# Mutations in a minibinder against a phage minor tail protein

The target was a minor tail protein from unclassified Caudoviricetes, possibly a single domain of it.

Target sequence: MTTLSEIRTALAQTIKEGVDKPLHVYETVEEVANAPCIMIEPFRADYEGAFQRGMHTWEMYVFVLASRAPGSATGQKLLDQMVSGSGPNSVVQILDANPKLGGLHGVDDAACYGMKGYGGSFEWAKVAHVGAILQVRVLIDPDA

Starting binder sequence: SELFKKVLKQEFKNLEEFMKFIKSQDPSLDPDDFNEIVKLRQAYHAYKTGKREFVEEQLEELEELLKKKQ

A model of the two together, with the target as the first chain:
């Protein structure tokens, strides 16, 4: 059965490969050294499958951080692109184009279904960032 | 803190259960605020990995964040 670690890695790689800028992946905010970056955290999982044809449902938070350089909108532009429902660098569109997360075993579908926390400011290691949280659902066939 | 003691008495299956518990103790928690969710996640991760001194520190930082917005 597909593990959380496999889901996290495949989701991060799919997003990273779909964005046209170098995108760093970190496990924790304390590790953040470079922007733009993402961190992926499972929010909940549903193993009952009553409404998903027996599939396990993973709801994942994808934290997106972009640099907020003084006098520059470059980080804001990339963040706006990533949270948009379509267009270049849209995570919704990236996942629509690769819903199997590059062919990870057991993945039935992955889709970005929401966004929240837009425009949140975060400072780490004296570097200001702007962020948002993308909500991603991953359906896993437990028998695959 | 009292929150720390209560957290140690609970089991949480995921971030959602942890967030719901914290919100039940402090209704000012905004589940749509980026900074609050980042701090919540830091505390949950410390709890999940069993680093008790770190859990107390992270919960104190979260409580401070929630207090300042009031």
């Amino acid at each position: 059965m597909t593990t959380l670690s496999e889901i996290r890695t495949a989701l991060a790689q799919t997003i990273k490969e779909g964005v046209d800028k170098p995108l760093h992946v970190y496990e924790t905010v304390e590790e953040v050294a470079n922007a733009p970056c993402i961190m992926i955290e499972p929010f909940r999982a549903d193993y009952e499958g009553a409404f998903q044809r027996g599939m396990h449902t993973w709801e994942m938070y994808v934290f997106v951080l972009a640099s907020r350089a003084p006098g520059s909108a470059t980080g804001q532009k990339l963040l706006d692109q990533m949270v948009s429902g379509s267009g270049p660098n849209s995570v919704v569109q990236i996942l629509d184009a690769n819903p199997k997360l590059g062919g990870l075993h057991g993945v039935d579908d992955a889709a970005c279904y929401g966004m929240k926390g837009y425009g949140g400011s975060f400072e780490w290691a004296k570097v200001a960032h702007v962020g948002a949280i993308l909500q991603v659902r991953v359906l896993i066939d437990p028998d695959a | 803190s009292e929150l720390f003691k209560k957290v140690l008495k609970q089991e949480f299956k995921n971030l959602e259960e942890f967030m719901k518990f914290i919100k039940s103790q402090d209704p000012s928690l905004d589940p749509d605020d980026f900074n609050e969710i980042v701090k919540l996640r830091q505390a949950y991760h410390a709890y999940k990995t069993g680093k008790r001194e770190f859990v107390e520190e992270q919960l104190e930082e979260l409580e401070e964040l929630l207090k300042k917005k009031q």

All structures and binding outcomes below were predicted by computer, and none was measured.

## D32Q + Q42K

The binder mutations D32Q + Q42K were predicted to impair binding severely relative to the reference, the best design so far and here the starting sequence. Asp32, in a binder loop, had formed a salt bridge with target Lys116, while Gln42, in helix 3, had hydrogen-bonded to target Glu30. The mutant could not be placed reliably on the target, and neither mutation could be blamed separately.

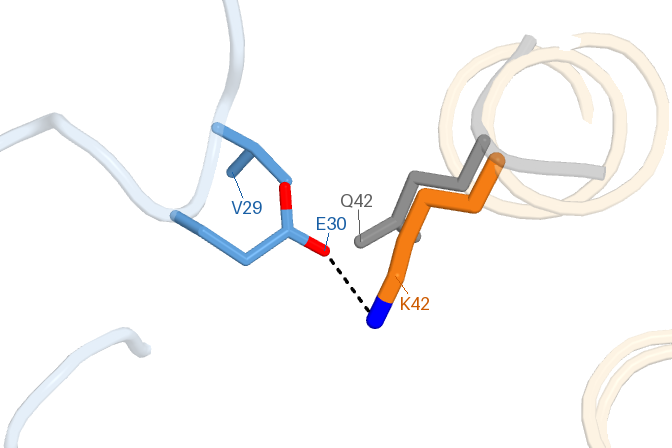
Q42K beside target Val29 and Glu30, with the old side chain gray, the new one orange and target residues blue. Only one of the repeated predictions is pictured each time, with dashes for its possible hydrogen bonds; the text follows the consensus of the predictions, so the two can differ.

## F34I

F34I greatly underperformed the reference in silico. Phe34, in helix 3, had rested against target Phe63, Leu65, Gly117, Gly120, Gly131, Ala132 and Ile133. The mutant had no dependable binding geometry, suggesting that a smaller, branched side chain could not replace a flat ring on this glycine-rich surface.

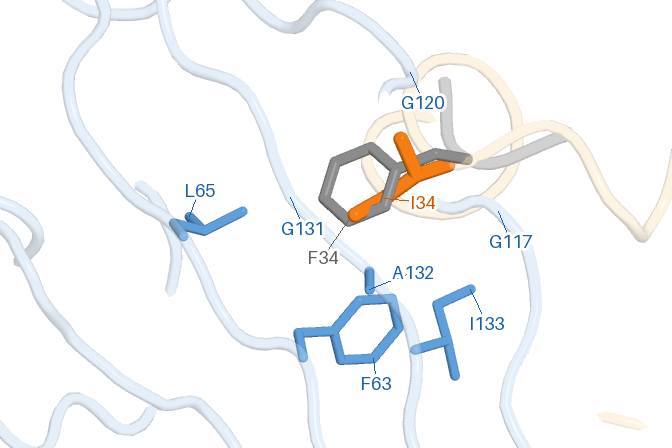
F34I with target Phe63, Leu65, Ile133 and nearby glycines.

## Q42E

Q42E was predicted to strengthen binding and became the reference. Glutamate kept the contact with target Val29 but gave up the hydrogen bond to target Glu30, leaving negative charges side by side. These contacts did not explain the gain.

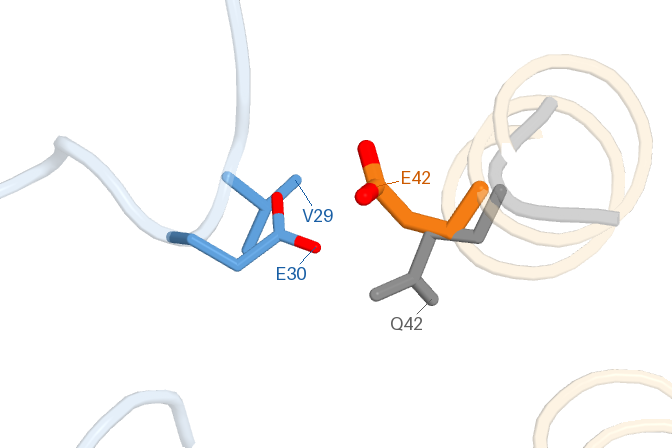
Q42E with target Val29 and Glu30.

## M19E + F54K

The mutant M19E + F54K outperformed the reference in silico, and both mutations were carried forward. In helix 2, Glu19 lay against target Phe43 as methionine had. In helix 4, Phe54 had only grazed target Glu30, whereas Lys54 formed a salt bridge with it. Binder His45 also gained contact with target Glu27. The new charge pair was a plausible contributor, although neither mutation was tested alone.

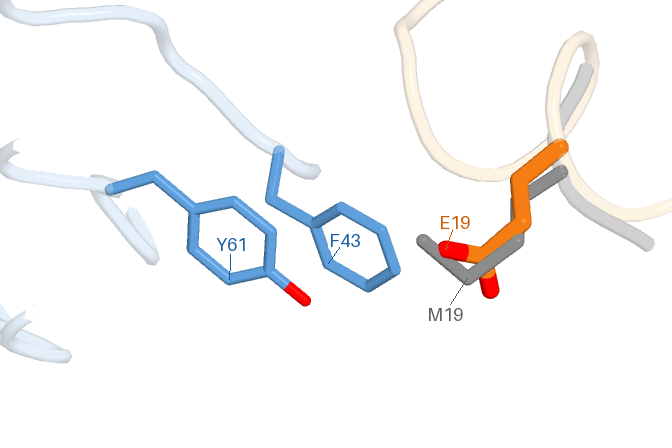
M19E with target Phe43 and Tyr61.

## S28L

S28L was predicted to destabilize the complex and was dropped. Neither serine nor leucine at this loop position touched the target consistently, but binder Glu42 lost contact with target Thr28. The effect was presumably indirect, perhaps through the loop's shape.

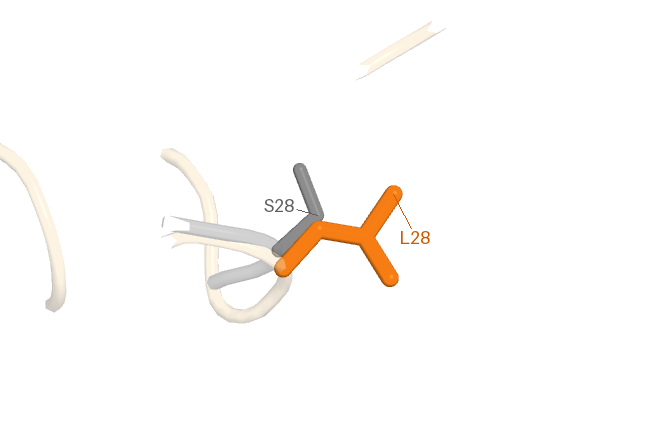
S28L, with no target residue near enough to be drawn.

## L15D

A large loss of binding was predicted for L15D. Leu15, in helix 2, had formed a backbone hydrogen bond with target Phe43 and nestled against that ring and target Tyr61. No credible complex emerged with aspartate, probably because a short, charged side chain suited this aromatic surface poorly.

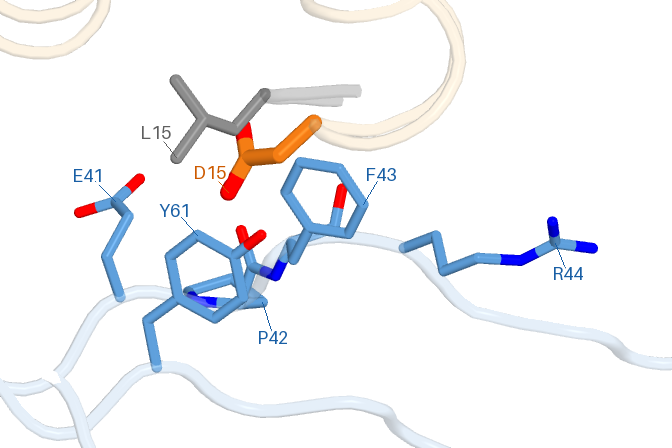
L15D, laid onto the earlier design's pose, with target Phe43, Tyr61 and neighboring residues.

## E16D

E16D underperformed the reference in silico. Aspartate preserved this helix 2 position's backbone hydrogen bond to target Phe43 and its salt bridge to target Arg44. However, binder Lys20 approached the similarly charged Arg44, and binder Glu42 and His45 lost contacts with the target's Glu27–Thr28 loop. The shorter side chain may have shifted the binder to keep its salt bridge.

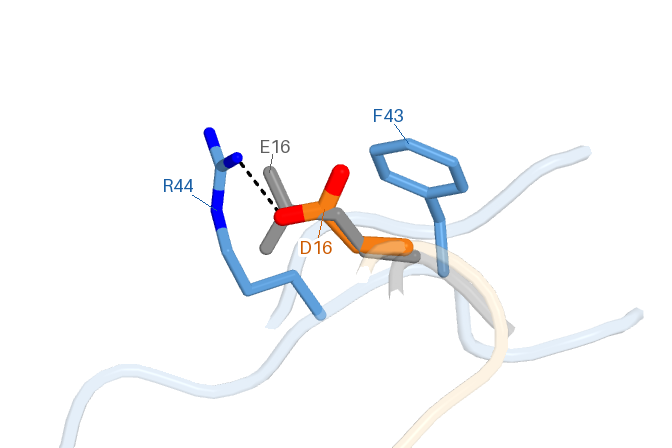
E16D with target Phe43 and Arg44.

## E16F

E16F was predicted to be highly damaging. Phenylalanine still touched target Phe43 and Arg44 and kept the backbone hydrogen bond, but the salt bridge disappeared. Binder Ile37 also parted from target Tyr61, and binder His45 from target Glu27. The ring's bulk may have compounded the loss of charge pairing.

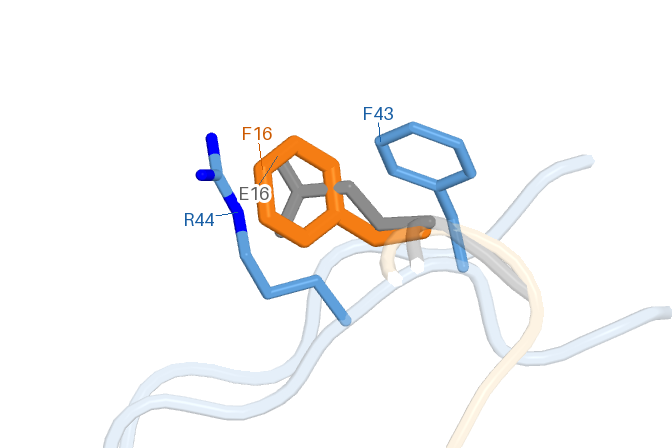
E16F with target Phe43 and Arg44.

## V38L

V38L was predicted to improve binding and became the new reference. Val38, in helix 3, had touched only target Phe63, whereas leucine also reached target Val29 and Phe122. Although binder Phe34 lost its contact with Phe122, the longer side chain appeared to fill this hydrophobic patch better.

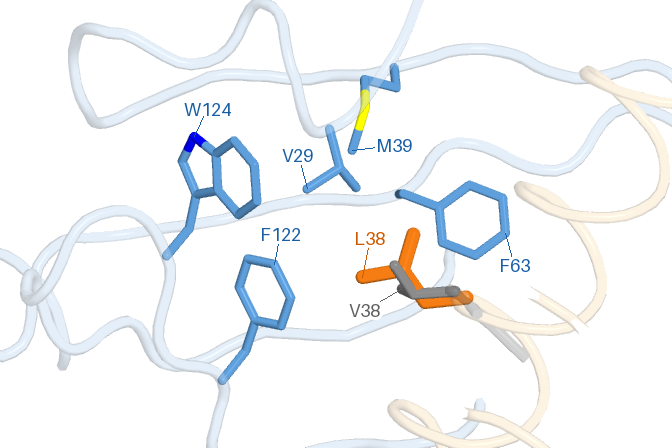
V38L with target Val29, Met39, Phe63, Phe122 and Trp124.

## E42L

With E42L, predicted binding weakened sharply. In the reference, Glu42 lay against target Thr28 and Val29 and hydrogen-bonded to the Val29 backbone. Leucine's side chain could not make that bond, and the mutant's placement was uncertain. Since glutamine had also supported a complex, the site seemed to need a polar group.

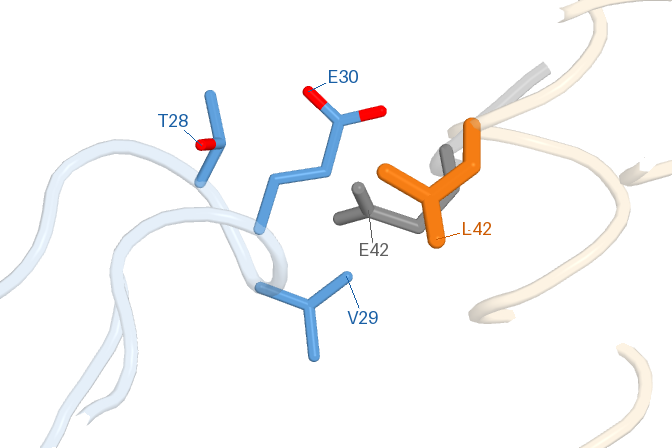
E42L with target Thr28, Val29 and Glu30.

## P31A

P31A was predicted to be tolerated, with no clear gain, so the reference kept proline. This binder loop residue hydrogen-bonded to target Lys116 through its backbone, and alanine did the same, suggesting that the proline ring mattered little.

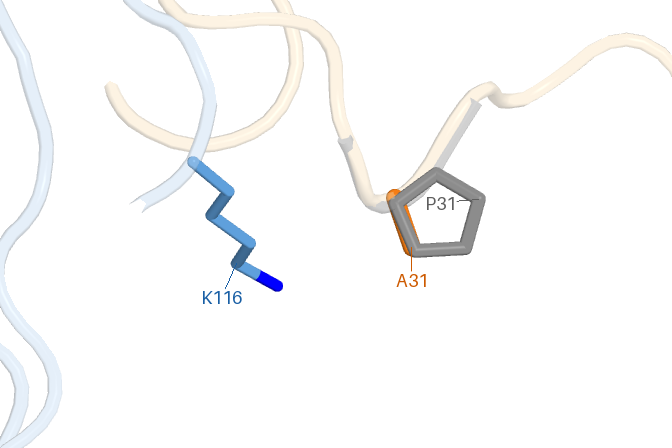
P31A with target Lys116.

## E16K + K48V

Together, E16K + K48V were predicted to impair binding. Lys16 kept its hold on target Phe43 but replaced the salt bridge to target Arg44 with a meeting of positive charges. In helix 3, Val48 lost lysine's salt bridge to target Glu41, along with its unfavorable proximity to target Arg8. Either lost bridge could have contributed.

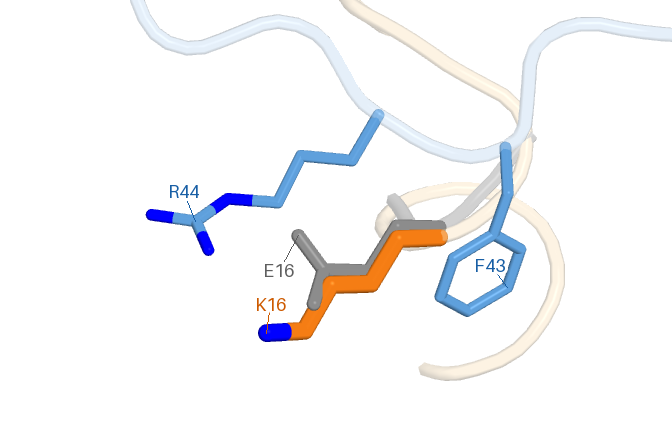
E16K with target Phe43 and Arg44.

## F4K + H45R

The mutant F4K + H45R underperformed in silico. Position 4, in helix 1, stayed clear of the target. In helix 3, His45 had touched target Glu27 and Thr28; arginine added salt bridges to target Glu27 and Glu41 but came near target Arg8, and binder Glu42 lost contact with Thr28. Repulsion, or a fold disturbed by losing Phe4, may have outweighed the new bridges.

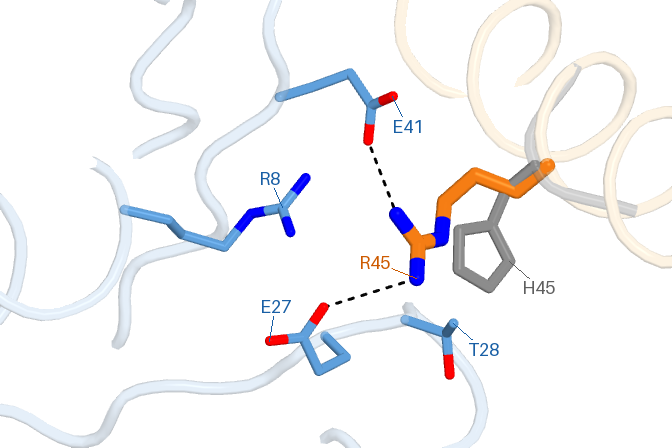
H45R with target Arg8, Glu27, Thr28 and Glu41.

## S28L + L40A

S28L + L40A was predicted to destabilize the complex greatly. Neither position engaged the target, yet binder Glu19 lost contact with target Phe43, and binder His45 with target Glu27. S28L alone had been less harmful in an earlier reference, so shortening Leu40 may have added to the damage by loosening helix 3 within the binder.

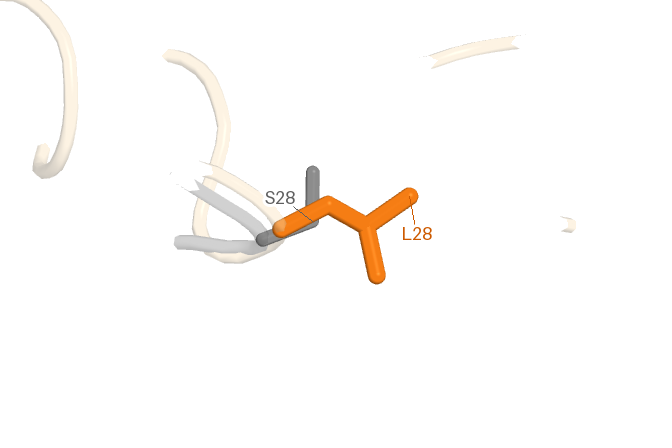
S28L, with no target residue in drawing range.

## E19Q

E19Q left predicted binding essentially unchanged and was not adopted. Glutamine lay against target Phe43 as glutamate had, although binder Leu15 lost contact with target Tyr61. A negative charge at position 19 therefore seemed unnecessary.

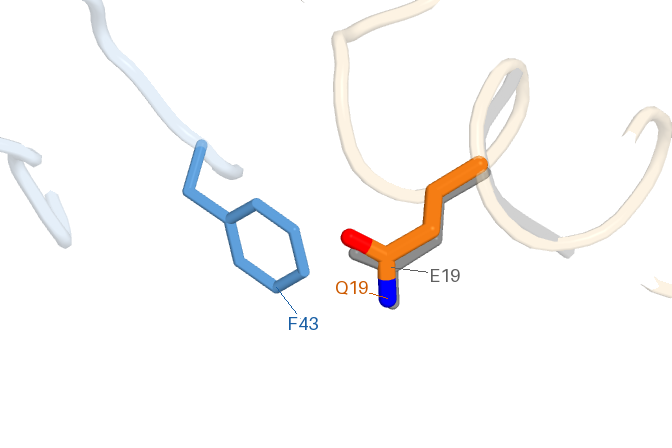
E19Q with target Phe43.

## L15I

L15I was predicted to weaken binding drastically. Isoleucine merely brushed target Phe43, and the backbone hydrogen bonds from binder positions 15 and 16 to that residue were lost. Binder Asn14 also left target Arg44, while binder His45 gained a hydrogen bond to target Glu41. Branching near the backbone probably obstructed the close approach, so hydrophobicity alone seemed insufficient.

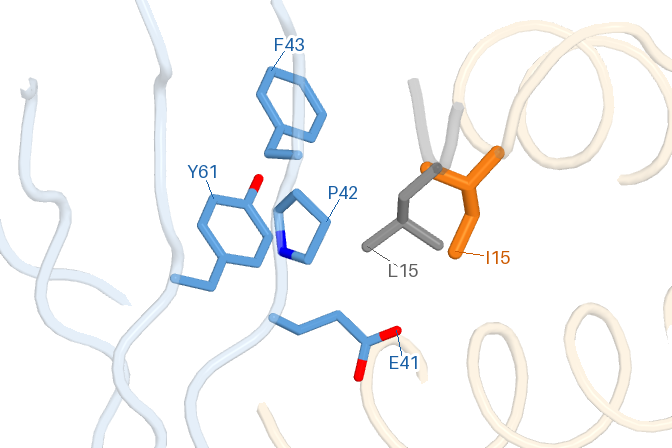
L15I with target Glu41, Pro42, Phe43 and Tyr61.

## L38M

L38M underperformed the reference in silico and was not kept. Methionine retained leucine's contacts with target Val29, Phe63 and Phe122 and added target Met39, while binder His45 lost contact with target Glu27. Longer reach brought no benefit, perhaps because the more flexible chain fitted less snugly.

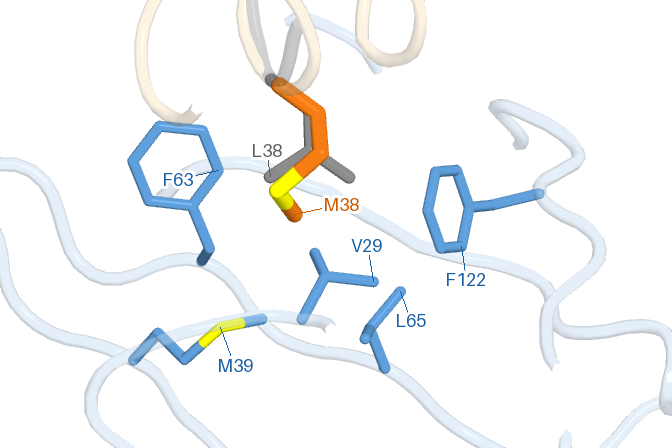
L38M with target Val29, Met39, Phe63, Leu65 and Phe122.

## The final design and the target's preferences

The best design combined M19E + V38L + Q42E + F54K. It greatly outperformed the starting binder in silico, and its interface was predicted with confidence.

Final binder sequence: SELFKKVLKQEFKNLEEFEKFIKSQDPSLDPDDFNEILKLREAYHAYKTGKREKVEEQLEELEELLKKKQ

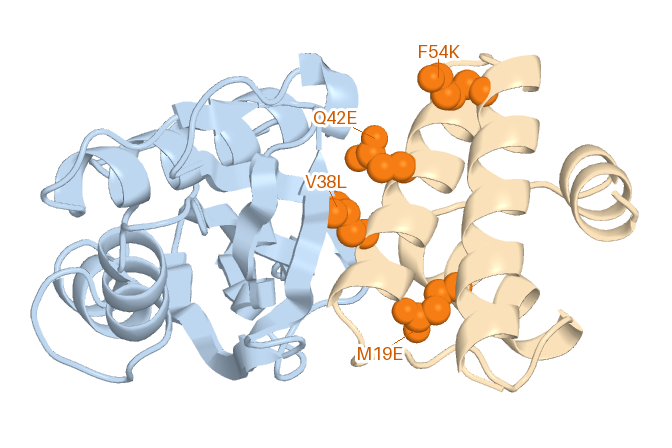
The final complex, with the target pale blue, the binder pale orange and side chains that differ from the start shown as orange spheres.

The predictions favored a closely fitted hydrophobic center on binder helix 3. Phe34 supplied an aromatic ring for the target's glycine-rich surface, with Ile37 beside it against target Tyr61, Phe63 and Ile133. At binder position 38, leucine suited target Val29, Phe63 and Phe122 better than valine or methionine. On helix 2, the predictions favored Leu15 and Glu16, which together held the backbone of target Phe43, with leucine against the aromatic rings and full-length glutamate paired with target Arg44.

Around these anchors, the preferred side chains were polar. Glutamate did best at binder position 42, by the target's Thr28–Val29 segment. Binder Arg41, never varied, and Lys48 paired with target Glu41, and binder Lys54 with target Glu30, although their individual contributions were not isolated. Binder positions 19 and 31 tolerated glutamine and alanine, respectively.

The predictions disfavored isoleucine at binder position 34, aspartate or isoleucine at 15, a shorter, aromatic or probably positive residue at 16, and leucine at 42. They also argued against leucine at binder position 28, away from the interface, and against assuming that extra contacts or salt bridges would make a better design.